A lone tryptophan sat amid the helical binding site of the target, a DUF4298 domain-containing protein from Lachnospiraceae, in an aromatic patch edged with acidic side chains. All structures and binding outcomes here were computed, and none was measured.

Target: MKNRFKNRLAAESVPQRIYQMEAILDAAVQKMDALEKKIGEYKEYQAKIAELEAYYTSQQWKEDFAMDEEGKLPTRLKRGVLSEDGIYNMLERNKELMNRIGK

Starting minibinder: MEEALREVDRLVRHAGYLIRAWPAEDADFVLYMVRRLMARVEDAVREHPGLLRSPRFQALAARLRDLEEEAVRRVERLRS

This is the structural model for those sequences.
Amino acid sequence: MKNRFKNRLAAESVPQRIYQMEAILDAAVQKMDALEKKIGEYKEYQAKIAELEAYYTSQQWKEDFAMDEEGKLPTRLKRGVLSEDGIYNMLERNKELMNRIGK
Amino acid sequence: MEEALREVDRLVRHAGYLIRAWPAEDADFVLYMVRRLMARVEDAVREHPGLLRSPRFQALAARLRDLEEEAVRRVERLRS
């Protein structure tokens, strides 16, 4: 005689197989919808990335970089954008990600 | 060794970007930045001397020297 756990597994008849496959289908659709939303959000963020690139190639960045080199900025200020290659490395990674997305 | 080659490749591509993306009036700053990237390539060679024997590295190093020469020419045109 199957115990209570095995009795639940005995419900793996034809209807149970269909329940299991339906659960996989529902989860797959939910994951696809979430991924499409994130891709759309990231494509919209390209305008902000372009703004950051414009800053990197600007006179303002040159001046801010010089101030950081001269020790004139607050020690606790997060300033990864003023590293030699922080913005550039992000731009290259973005190019690779956008290529993988197909755009 | 492969990781070191990828880093050198990134540095060389970065130098090319600086030359293309910055205005001509900033040629002195671009040359300064390119030379900082060249120093990082020299650091990579010190850490991984085997790079000097790699044909891929040799091609990257030649390209970087060509980029520095272009940056120098831009500075010379700005001053003339």

This 80-residue binder was the first template, meaning the best design so far. Below, residues numbered 53 or higher, including that tryptophan, Trp61, belong to the target, and the others to the binder.

## Round 1: R13A, R36A

Arg13, on the binder's first helix, formed a salt bridge with the target's Glu92, while Arg36, on the second, bridged Glu69 and Glu84. Given two alanines, the variant was expected to fall short of the template. Ala13 only grazed Tyr88, and Ala36 Glu84, suggesting that the lost charge pairing mattered.

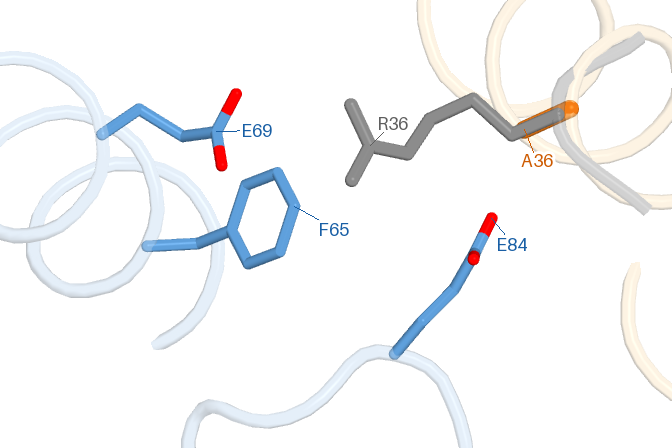
R36A near Glu69 and Glu84, with the old side chain gray, the new orange and target residues blue. Only one of the repeated predictions is pictured each time, with dashes for its possible hydrogen bonds; a bond that most other predictions lack is treated as absent in the text.

## Round 2: R13H, R36Q

The same bridging arginines became histidine and glutamine. The modelled complex bound less tightly than the template. Neither kept a salt bridge, so polarity alone seemed a poor substitute for charge and reach.

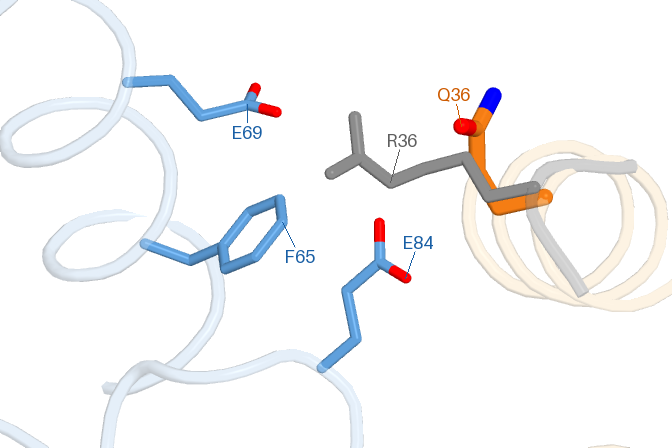
R36Q near Phe65, Glu69 and Glu84.

## Round 3: Y17F, Y32F

Tyr17 (first helix) hydrogen-bonded to Glu53 and lay against Tyr56, Thr57 and Tyr88; Tyr32 (second helix) hydrogen-bonded to Glu69. Without their hydroxyls, predicted affinity sank below the template's. Phe17 kept only Tyr56 and Tyr88, and Phe32 met Phe65, apparently too little to repay the lost hydrogen bonds.

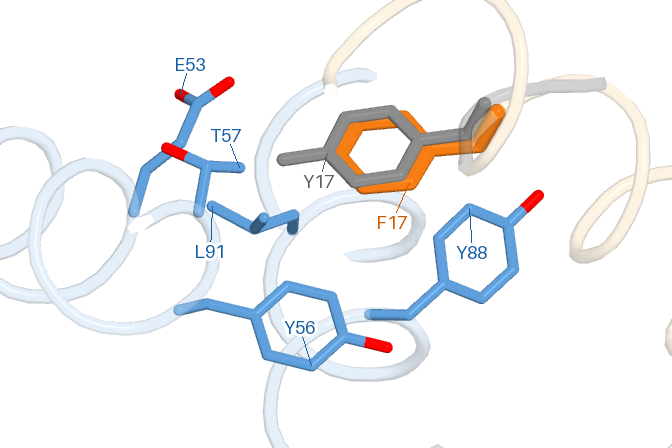
Y17F near Glu53, Tyr56 and Tyr88.

## Round 4: H14Y, W22L

His14 (first helix) hydrogen-bonded to Tyr56 and touched Asp85 and Tyr88; the loop's Trp22 covered Thr57, Ser58, Trp61 and Lys62. With both mutations, the binder was predicted to underperform the template. No reliable pose emerged, leaving the cause unclear.

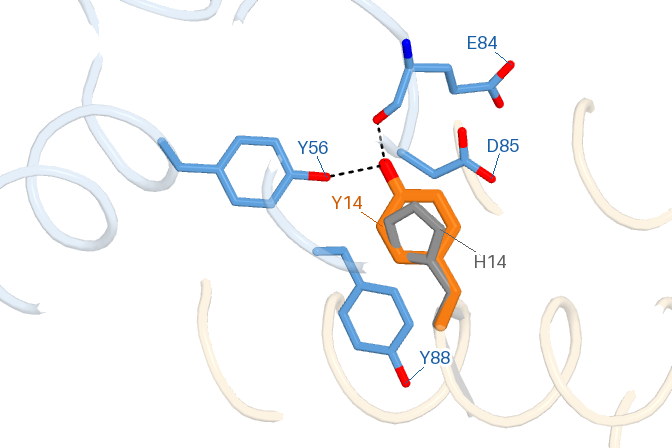
H14Y near Tyr56, Asp85 and Tyr88.

## Round 5: R13F, Y17R

Arg13, paired with Glu92, became aromatic, while Tyr17, resting on Tyr56 and Tyr88, became charged. This variant was expected to fall far short of the template. It could not be placed confidently; perhaps ring and charge each suited their original surroundings.

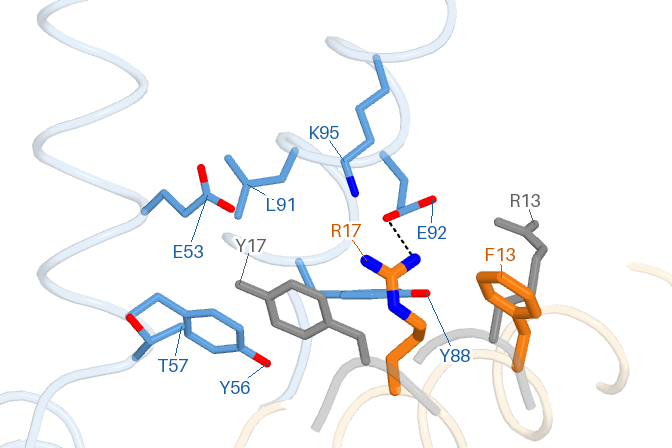
Y17R and R13F near Glu53, Tyr88 and Glu92.

## Round 6: R13L, R40Q

Arg13 bridged Glu92, and Arg40 (second helix) bridged Glu84 and Asp85. With both neutralized, the modelled complex bound less tightly than the template. Leu13 brushed Tyr88 and Gln40 hydrogen-bonded to Glu84, probably a poor exchange for salt bridges on this acidic surface.

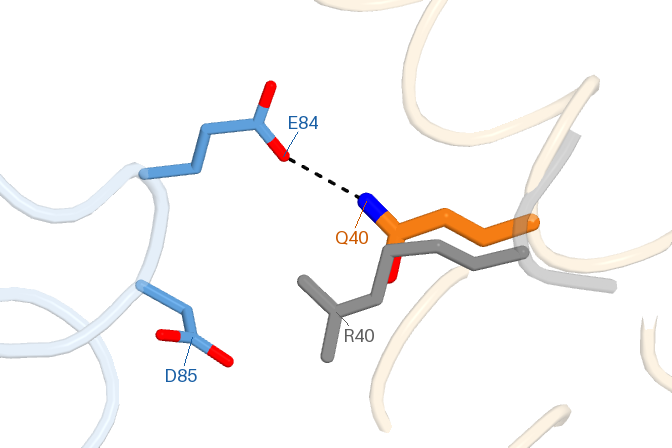
R40Q near Glu84 and Asp85.

## Round 7: W22H, D26S

In the binder's loop, Trp22 spanned the patch around Trp61, and Asp26 paired with Lys62. The variant's computed affinity dropped below the template's. His22 reached only Thr57, Ser26 scarcely met Lys62, and Tyr17 lost packing against Glu53 and Thr57. The smaller side chains likely anchored the loop poorly.

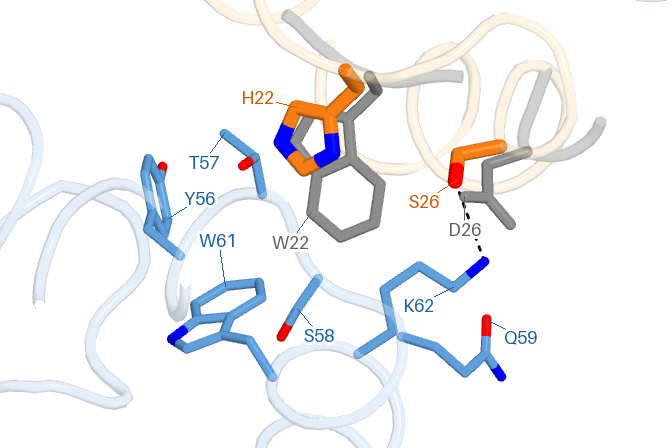
W22H and D26S near Thr57, Trp61 and Lys62.

## Round 8: R13K, Y17H

Lysine kept the charge Arg13 offered Glu92, and histidine kept a ring where Tyr17 met Glu53 and Tyr56. Carrying both, the binder was predicted to underperform the template badly. Its pose was uncertain, but the shorter side chains may have missed their partners.

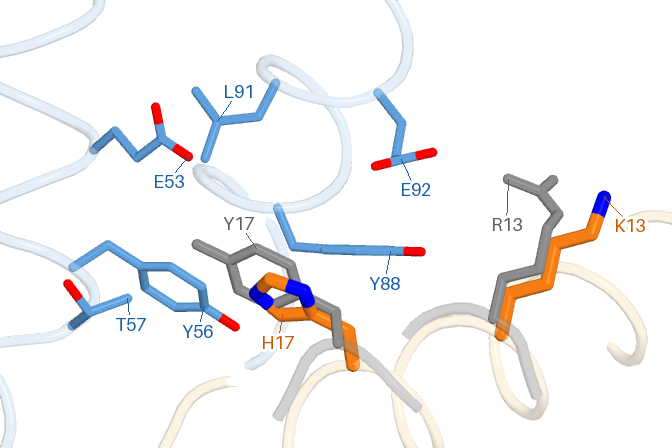
Y17H and R13K near Glu53, Tyr56 and Glu92.

## Round 9: R13Y, F29I

Arg13 bridged Glu92, while Phe29 (second helix) nestled against Trp61, Lys62 and Phe65. Given these mutations, binding was expected to fall far below the template's. No dependable pose was available to explain the loss.

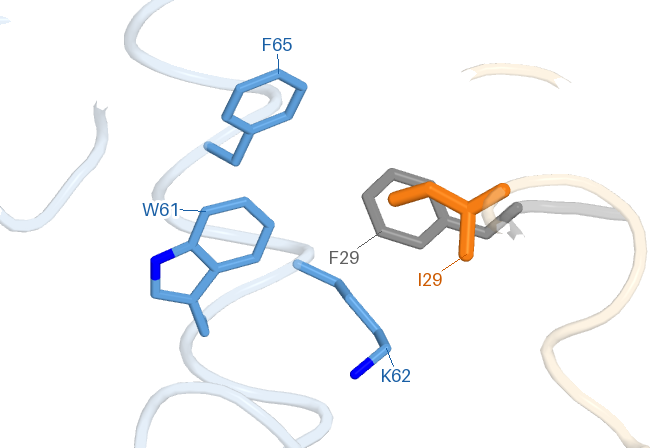
F29I near Trp61, Lys62 and Phe65.

## Round 10: H14N, R36K

His14 sat among Tyr56, Asp85 and Tyr88, and Arg36 bridged Glu69 and Glu84. The mutant complex was modelled to bind more tightly, and this variant became the template. Asn14 preserved histidine's contacts, while Lys36 kept only the Glu69 bridge and leaned on Phe65. Along the first helix, Arg13 gained packing with Tyr88, Leu18 with Tyr56 and Ala21 with Thr57, although Trp22 and Phe29 lost some. That helix may have settled closer, but neither mutation could be credited alone.

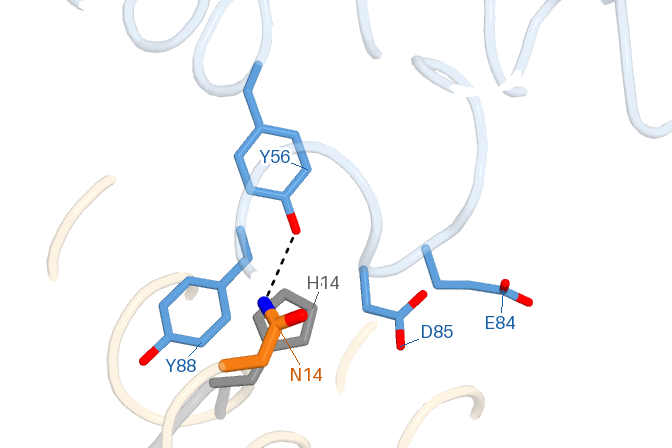
H14N near Tyr56, Asp85 and Tyr88.

## Round 11: N14I, L18W

Asn14 hydrogen-bonded to Tyr56, which Leu18 also touched. The variant's predicted affinity sank far below the template's. Ile14 still met Asp85 and Tyr88 but lacked the hydrogen bond, while Trp18 reached Tyr56 and Trp61. The missing polar group or the added bulk could have been responsible.

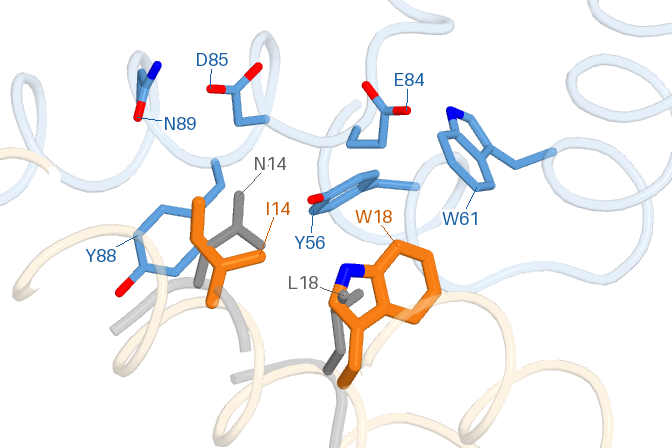
N14I and L18W near Tyr56, Trp61 and Asp85.

## Round 12: L18M, M33I

Leu18 touched Tyr56, and Met33 (second helix) touched Trp61, Phe65 and Glu84. With both mutations, the binder was predicted to outbind the template, and it took over that role. Met18 retained Tyr56, Ile33 kept just its aromatic partners, and Trp22 regained Lys62. A better hydrophobic fit was plausible, though the contacts changed little.

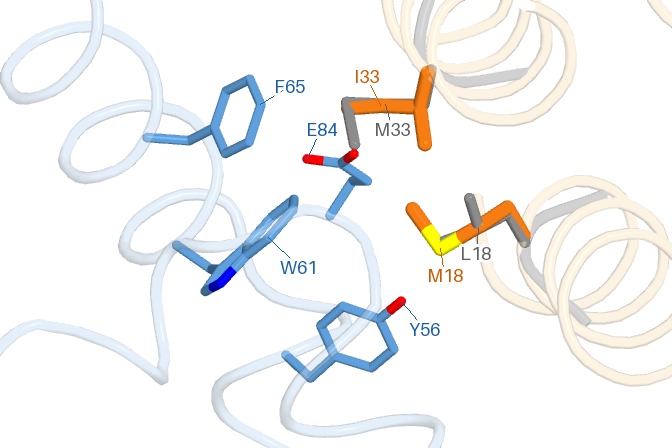
M33I and L18M near Tyr56, Trp61 and Phe65.

## Round 13: Y17F, F29Y

Tyr17 gave up the hydroxyl that bonded to Glu53, while Phe29, against Trp61 and Lys62, acquired one. The variant was expected to fall far short of the template. Phe17 lost Glu53, as in round 3. Tyr29 kept its partners, but Trp22 left Lys62 and Asp26 lost a hydrogen bond to Gln59. The repeated setback implicated Tyr17's hydroxyl without isolating it.

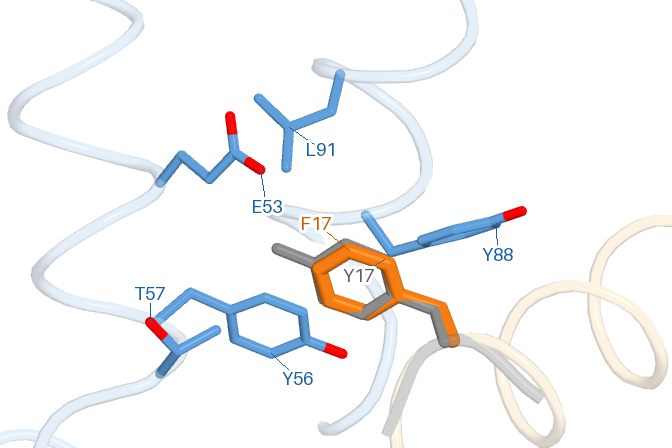
Y17F near Glu53, Thr57 and Tyr88.

## Round 14: M18L, F29N

Met18, against Tyr56, reverted to leucine, and Phe29, against Trp61 and Lys62, became polar. The modelled complex bound far less tightly than the template. Leu18 still touched Tyr56; Asn29 kept Lys62 and hydrogen-bonded to Gln59 but left Trp61. Lost aromatic packing, with thinner contact along the first helix, probably outweighed that bond.

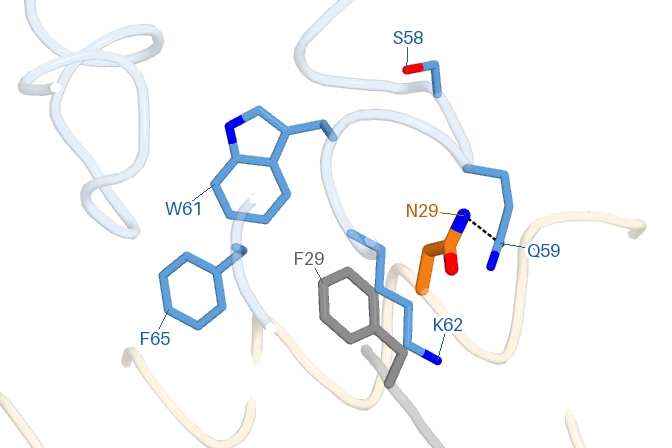
F29N near Gln59, Trp61 and Lys62.

## Round 15: Y17I, F29V

Branched aliphatic side chains replaced Tyr17, against Tyr56 and Tyr88, and Phe29, against Trp61. Computed affinity fell far below the template's. No trustworthy pose remained, possibly because neither replacement could cover the surface a ring had.

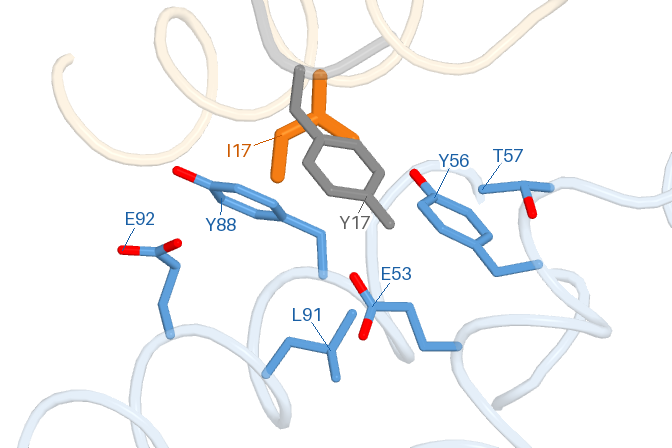
Y17I near Glu53, Tyr56 and Tyr88.

## Round 16: R10I, Y32H

Arg10 (first helix) only skimmed Tyr88 and Asn89, while Tyr32 lay against Glu69 and hydrogen-bonded to it. With this pair, the binder was predicted to outbind the template, and both were carried forward. Ile10 settled onto Tyr88, and His32 preserved the Glu69 interactions. Asn14 traded Asp85 packing for a hydrogen bond to Glu84's backbone, Met18 reached Trp61, and Lys36 touched Glu84. Added packing with polar bonds intact may explain the joint gain.

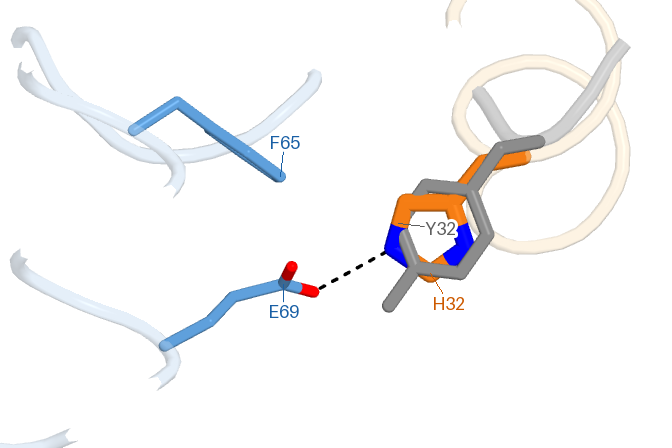
Y32H near Phe65 and Glu69.

## Round 17: R6A, L11W

On the first helix, Arg6 bridged Glu96 and Leu11 touched Asp85. The variant was expected to roughly equal the template, which was retained. Ala6 made no lasting contact, while Trp11 touched and hydrogen-bonded to Asp85. Loss and gain may have cancelled, or both mattered little.

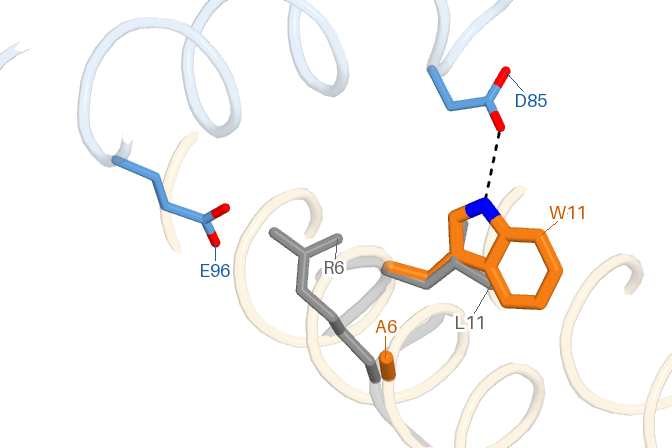
L11W and R6A near Asp85 and Glu96.

## What the predictions favored

The best design came from round 16, carried R10I, H14N, L18M, Y32H, M33I and R36K, and was predicted to bind far better than the start, with a confidently modelled interface.

Final design: MEEALREVDILVRNAGYMIRAWPAEDADFVLHIVRKLMARVEDAVREHPGLLRSPRFQALAARLRDLEEEAVRRVERLRS

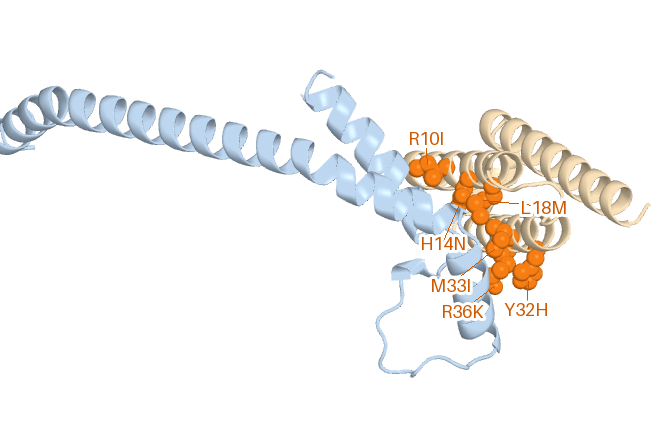
The final complex, with the target pale blue, the binder pale orange and mutated side chains as orange spheres.

Because mutations came in pairs, preferences at single positions remained inferences. The predictions favored aromatic Tyr17, Trp22 and Phe29, with Tyr17's hydroxyl reaching Glu53, and medium-sized hydrophobic Ile10, Met18 and Ile33 against the target's rings. They favored compact hydrogen-bonding side chains at 14 and 32, positive charges at 13, 36 and 40 facing the target's acids, and Asp26 opposite Lys62. Changes to avoid were those seen in variants predicted to bind worse: stripping those charges, replacing Arg13 or the three aromatic anchors, or combining a nonpolar residue at 14 with a bulky one at 18.